How can a nanobody grip a surface where greasy side chains, charges and exposed backbone lie side by side, each needing a different partner? That is the problem posed by this site on spore-associated protein A, from an unclassified Nonomuraea. All structures and binding effects here are computed by a model, not measured.

Target, possibly a single domain: MSAKTIVAAYLLVAGTLATAAPAQAATETPQSVCGSGFRVVKDGVRTIKDRQGVELGKVFLLYNRRTGYNCVVTFRTLFDTGHAKTRMSATLTVQTTTPPLTSSKTTSGVYSRHTKPVKLFARGLCVKYSGTIQSVTPAWAGKGGRDKWGNCGR

Starting nanobody: QVQLVESGGGLVQAGGSLRLSCAASGFTVSDHNMAWYRQAPGKEREWVAAIFNSRDITRYADSVKGRFTISRDNAKNTVYLQMNSLKPEDTAVYYCNVVELLRNSPGRHYWGQGTQVTVSA

Both chains are numbered sequentially, without an antibody numbering scheme. Replacements are always in the binder.

## Step 1: Position 55

Q: What does R55G do in CDR2?

A: It is predicted to be neutral and is not kept. Neither arginine nor glycine holds a steady contact with the target in this pose.

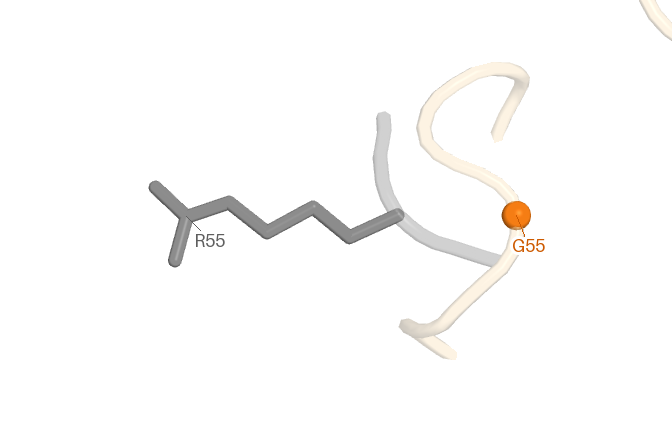
R55G has no target residue near enough to draw; close-ups show old side chains in gray, new ones in orange and target residues in blue. Each close-up shows one of several predicted models, with close polar atoms joined by dashes; the text follows the consensus of the predictions, so the two can differ.

## Step 2: Position 52

Q: How does F52L, also in CDR2, fare?

A: The model sees little change, so F52 stays. Leucine covers target V54 and L78 as phenylalanine does, while the pose shifts and binder A50 meets target F79. Hydrophobic bulk seems sufficient here, even without a ring.

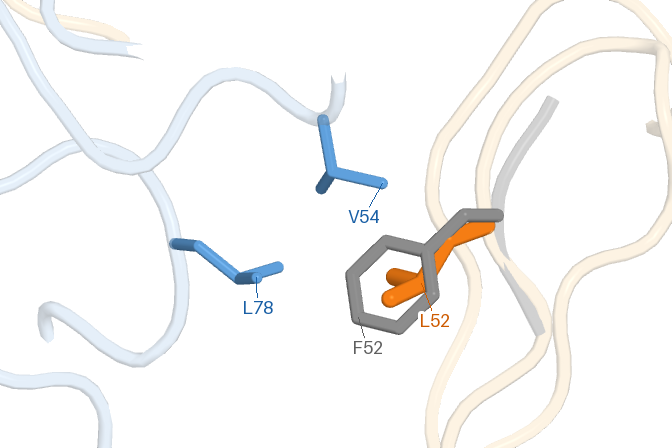
F52L beside target V54 and L78.

## Step 3: Positions 59, 106 and 109

Q: What follows from R59Q + P106K + H109S, spanning CDR2 and CDR3?

A: A large predicted loss, with no reliable pose. Binder R59 originally forms a salt bridge with target D50, hydrogen-bonds to Q52 and lies against V54 and W140. Binder P106 rests on target P30, F60 and F75, and binder H109 bonds to the target's T77 backbone. All three anchors change together, so none can be singled out.

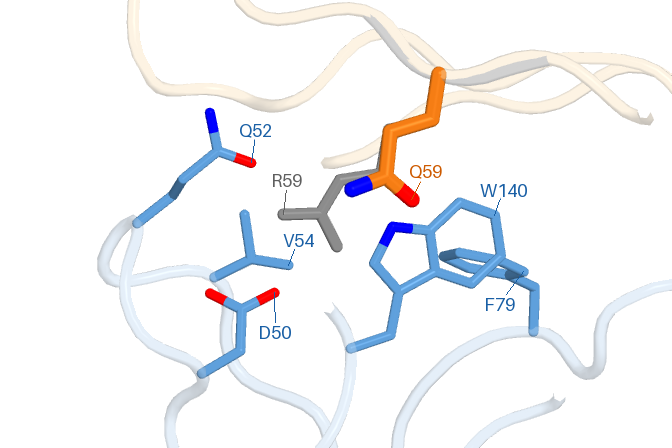
R59Q near target D50, Q52, V54 and W140.

## Step 4: Position 102

Q: What is the effect of L102R in CDR3?

A: Predicted binding is about the same, and the starting design stands. Leucine only grazes target K58, whereas R102 makes a backbone hydrogen bond to it. In the shifted pose, binder L101 and H109 reach target E55 and T81, but binder Y37 leaves target F79. These changes may offset one another.

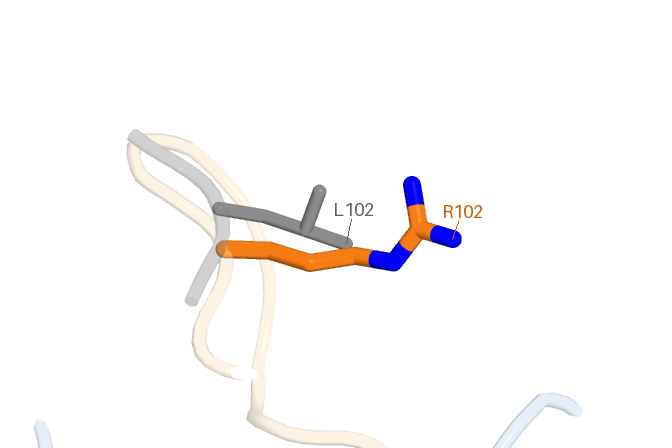
L102R, with no target residue near enough to draw.

## Step 5: Positions 33, 104 and 109

Q: How does N33D + N104G + H109N, in CDR1 and CDR3, compare?

A: It is far less likely to bind, by the model, which cannot place it confidently. Beforehand, binder N33 has no steady partner and N104 only brushes target V45 and F60. Losing H109's bond to the target's T77 backbone is a plausible cause, but is not tested alone.

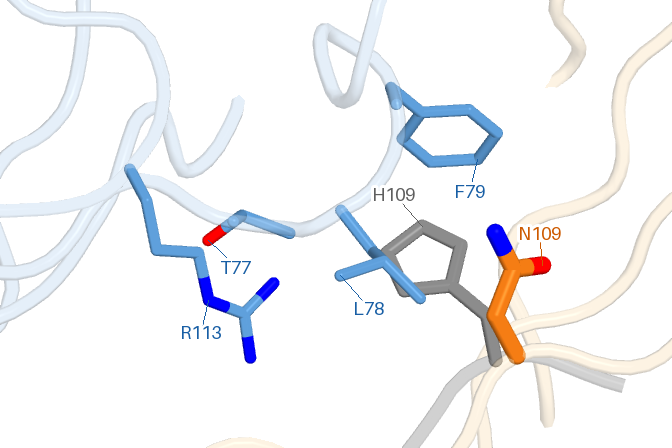
H109N near target T77, L78 and F79.

## Step 6: Positions 33, 54 and 105

Q: What comes of N33W + S54P + S105Q, one replacement in each CDR?

A: This is expected to help and becomes the best design so far. Binder W33 lies against target V54, E55 and L78, where asparagine had no steady contact. Binder P54 gives up serine's faint touch on target Q52, and Q105 stays marginal to target K58 and F60. As the pose shifts, binder R55 bonds to the target's Q52 backbone and binder Q3 meets target A20. Covering hydrophobic surface with the ring is an attractive explanation, though the gain belongs to the trio.

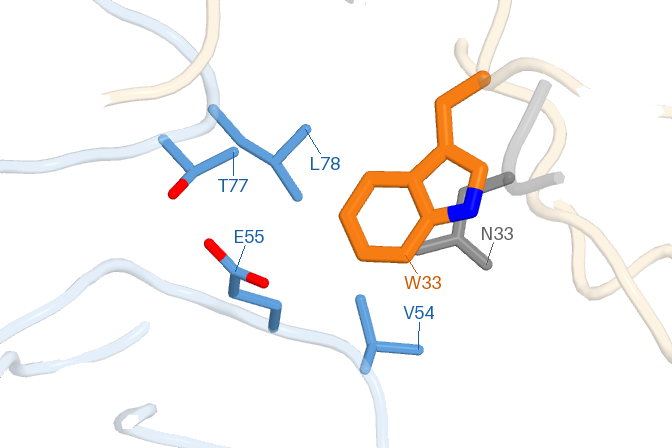
N33W with target V54, E55, T77 and L78.

## Step 7: Positions 102, 106 and 107

Q: Within CDR3, what does L102F + P106A + G107R do?

A: It is predicted to be strongly deleterious, leaving no dependable pose. In the best design so far, binder L102 makes a backbone hydrogen bond to target K58, P106 sits on target P30, F60 and F75, and G107 skims target T77. Either removing proline's ring or crowding the loop could be responsible.

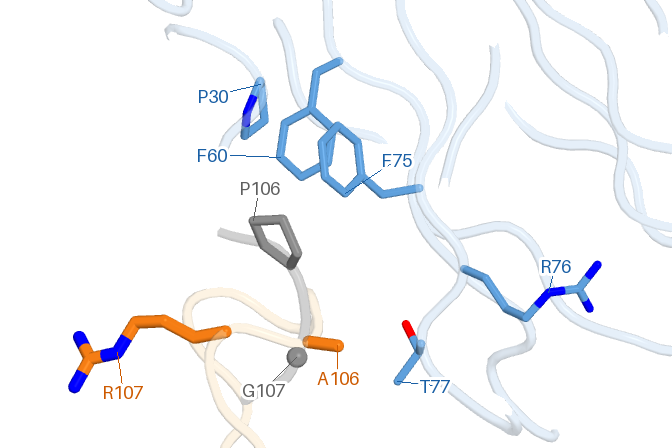
P106A and G107R near target P30, F60, F75 and T77.

## Step 8: Position 55

Q: What happens with R55F in CDR2?

A: This is a predicted loss, so R55 stays. Phenylalanine finds no steady partner, arginine's bond to the target's Q52 backbone disappears, and binder Q3 leaves target A20. Unlike in step 1, arginine now has a bond to lose, which probably explains the difference.

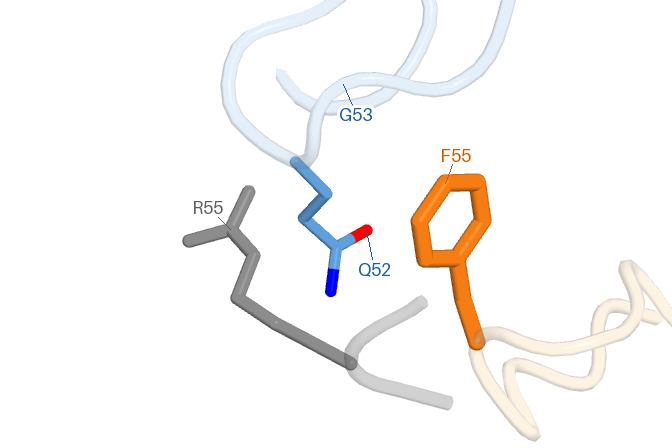
R55F near target Q52 and G53.

## Step 9: Positions 52, 55 and 103

Q: How does F52T + R55H + R103Q, across CDR2 and CDR3, perform?

A: The set is expected to hurt and is dropped. The smaller T52 keeps target V54 but loses L78, H55 lacks the bond to target Q52, and Q103 remains peripheral to target V45 and K58. The pose shifts, separating binder Q3, Y110 and W111 from target A20, A23 and T81. Both CDR2 replacements may contribute.

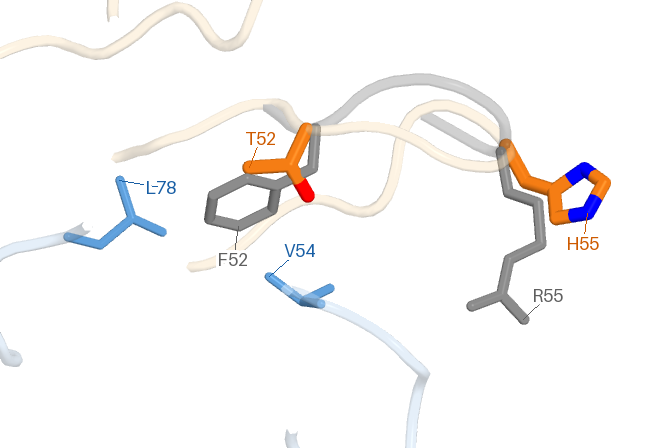
F52T and R55H, with target V54 and L78.

## Step 10: Position 59

Q: What does R59N do in CDR2?

A: By the model, binding becomes far less likely, and no convincing pose remains. Short, neutral asparagine cannot reproduce the salt bridge to target D50 and may not reach Q52 or V54. This single replacement suggests that arginine's charge and length matter, consistent with step 3.

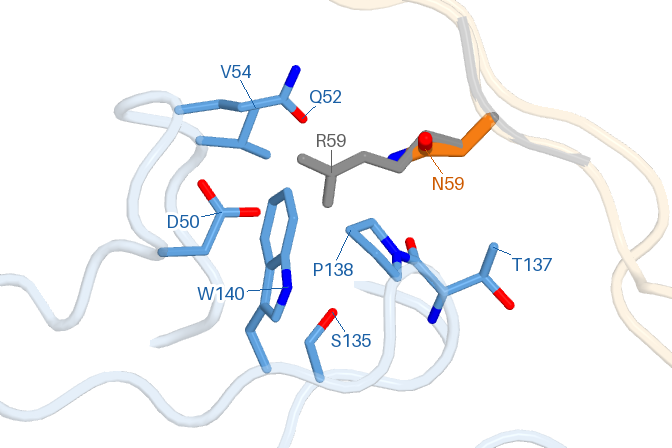
R59N near target D50, Q52, V54 and W140.

## Step 11: Position 107

Q: What is the outcome of G107Y in CDR3?

A: It is expected to hurt badly, and the model settles on no pose. Glycine lies just at the edge of target T77. A large side chain probably does not fit there, which could also account for step 7.

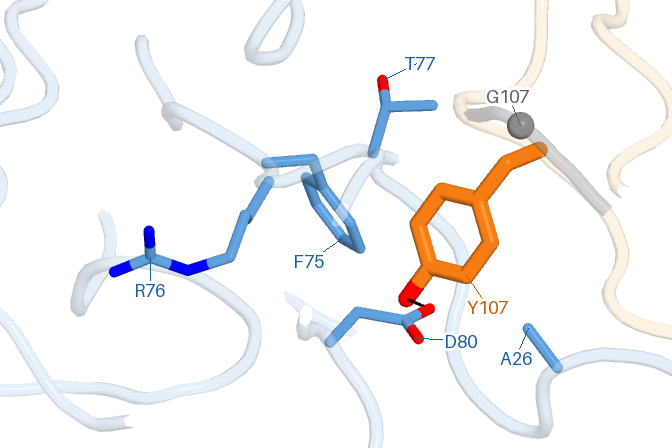
G107Y near target F75, R76, T77 and D80.

## Step 12: Positions 99, 101 and 108

Q: What does V99I + L101F + R108Y bring to CDR3?

A: The predicted loss is large. Binder I99, like valine, only grazes target T77, while F101 turns leucine's light touch into packing on target T77 and E55. However, Y108 loses arginine's contact with target A25, binder L102 loses its bond to target K58, and binder Q3 and Y110 leave target A20 and A23. The new packing apparently cannot offset the disruption.

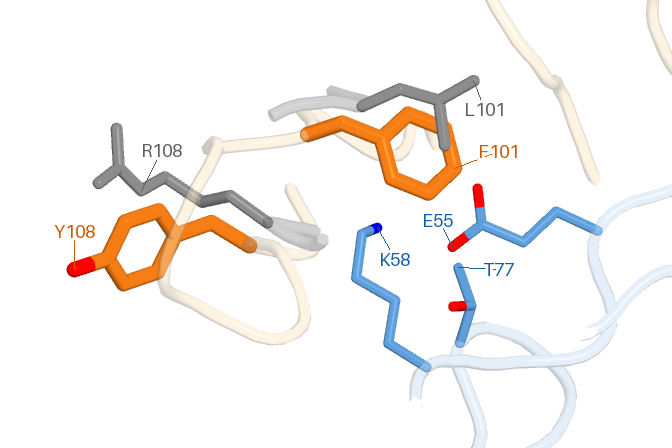
L101F and R108Y, with target E55, K58 and T77.

## Step 13: Position 33

Q: How does W33Y in CDR1 compare?

A: It is predicted to be strongly beneficial and becomes the best design so far. Tyrosine keeps the packing on target V54, E55 and L78 and adds a hydrogen bond to the E55 backbone, presumably through its hydroxyl. Binder Q3 and Y110 lose target A20 and A23, suggesting that those contacts are dispensable.

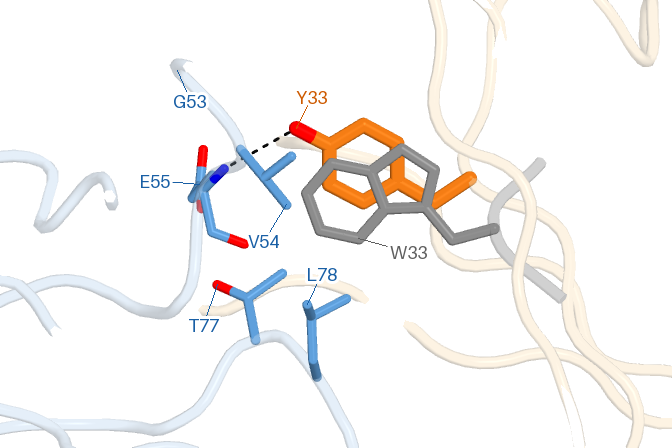
W33Y with target V54, E55 and L78.

## Step 14: Positions 31, 105 and 107

Q: What results from D31N + Q105S + G107S, in CDR1 and CDR3?

A: A predicted gain makes this the best design so far. Binder position 31 still has no steady partner, and 105 remains marginal to target K58 and F60. Binder S107 packs against target T77 and bonds to its backbone, where glycine now had no steady contact. The pose shifts, bringing framework R45 onto target H83. Serine may fit where larger residues cannot, although its contribution is not isolated.

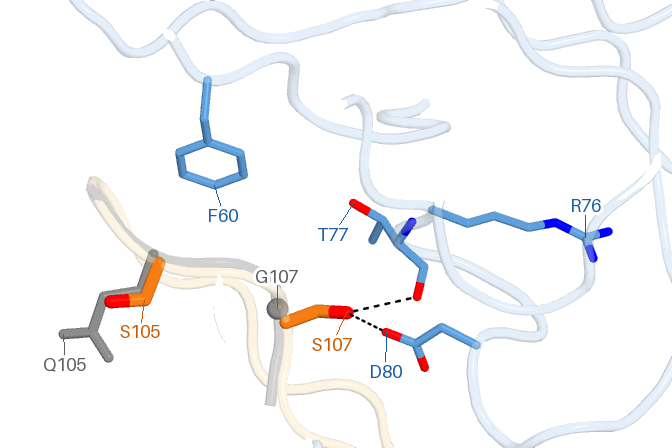
G107S and Q105S near target F60, R76, T77 and D80.

## Step 15: Positions 33, 101 and 105

Q: How does Y33V + L101Y + S105N, in CDR1 and CDR3, fare?

A: It is much less likely to bind, by the model. Binder V33 only brushes target L78, giving up tyrosine's packing and hydrogen bond. Binder Y101 presses more closely than leucine on target E55, while N105 stays peripheral. The shifted pose adds contacts from binder I57 and P106 to target V54 and T29, but breaks those from binder R45, L102 and S107 to target H83, K58 and T77. Removing the ring at 33 is a likely contributor.

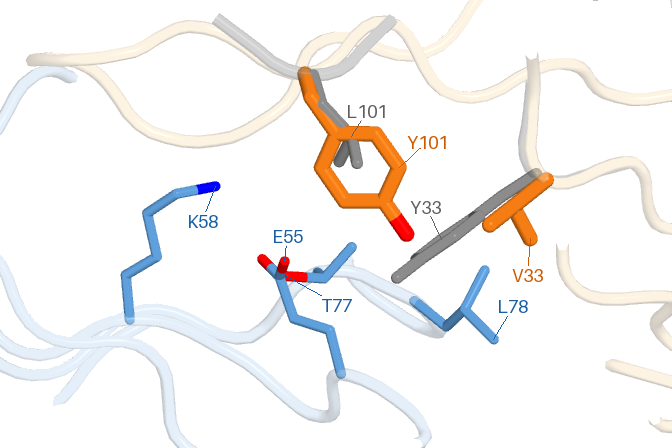
Y33V and L101Y, with target E55, K58, T77 and L78.

## What this target wants

The best design overall comes from step 14 and carries D31N + N33Y + S54P + G107S. It has a confidently modelled interface and a large predicted gain over the start.

Final nanobody: QVQLVESGGGLVQAGGSLRLSCAASGFTVSNHYMAWYRQAPGKEREWVAAIFNPRDITRYADSVKGRFTISRDNAKNTVYLQMNSLKPEDTAVYYCNVVELLRNSPSRHYWGQGTQVTVSA

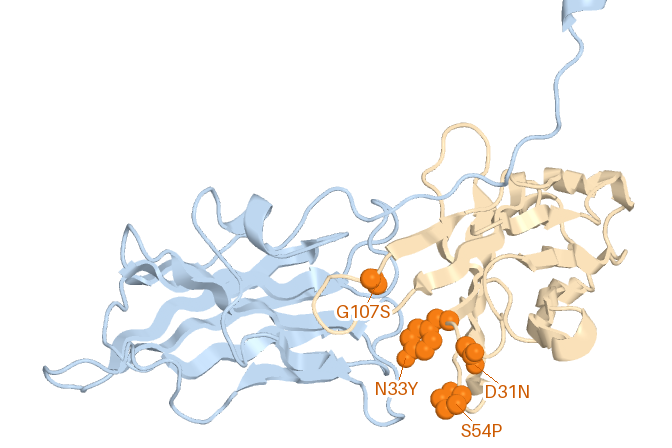
The final complex, with the target pale blue, the binder pale orange and side chains that differ from the start as orange spheres.

The predictions favor hydrophobic cover combined with hydrogen bonds to the target's backbone. Binder position 33 does best with tyrosine, which supplies both around target V54, E55 and L78. Position 52 suits phenylalanine or leucine. Arginine is favored at 59, opposite target D50 and Q52, and at 55 when it can reach the Q52 backbone.

In CDR3, the favored design keeps P106 on target P30, F60 and F75, a backbone bond from L102 to target K58, and bonds from S107 and H109 to the target's T77 backbone. P106 and H109 are only ever replaced in combinations, so their individual importance is less certain. Framework Y37, W47, R45 and W111 extend the interface over target F79, W140, H83 and T81.

The clearest things to avoid, by the model, are a short neutral residue at 59 and a bulky one at 107. Shrinking 33 or putting an aromatic ring at 101 also accompanies predicted losses, though only alongside other replacements.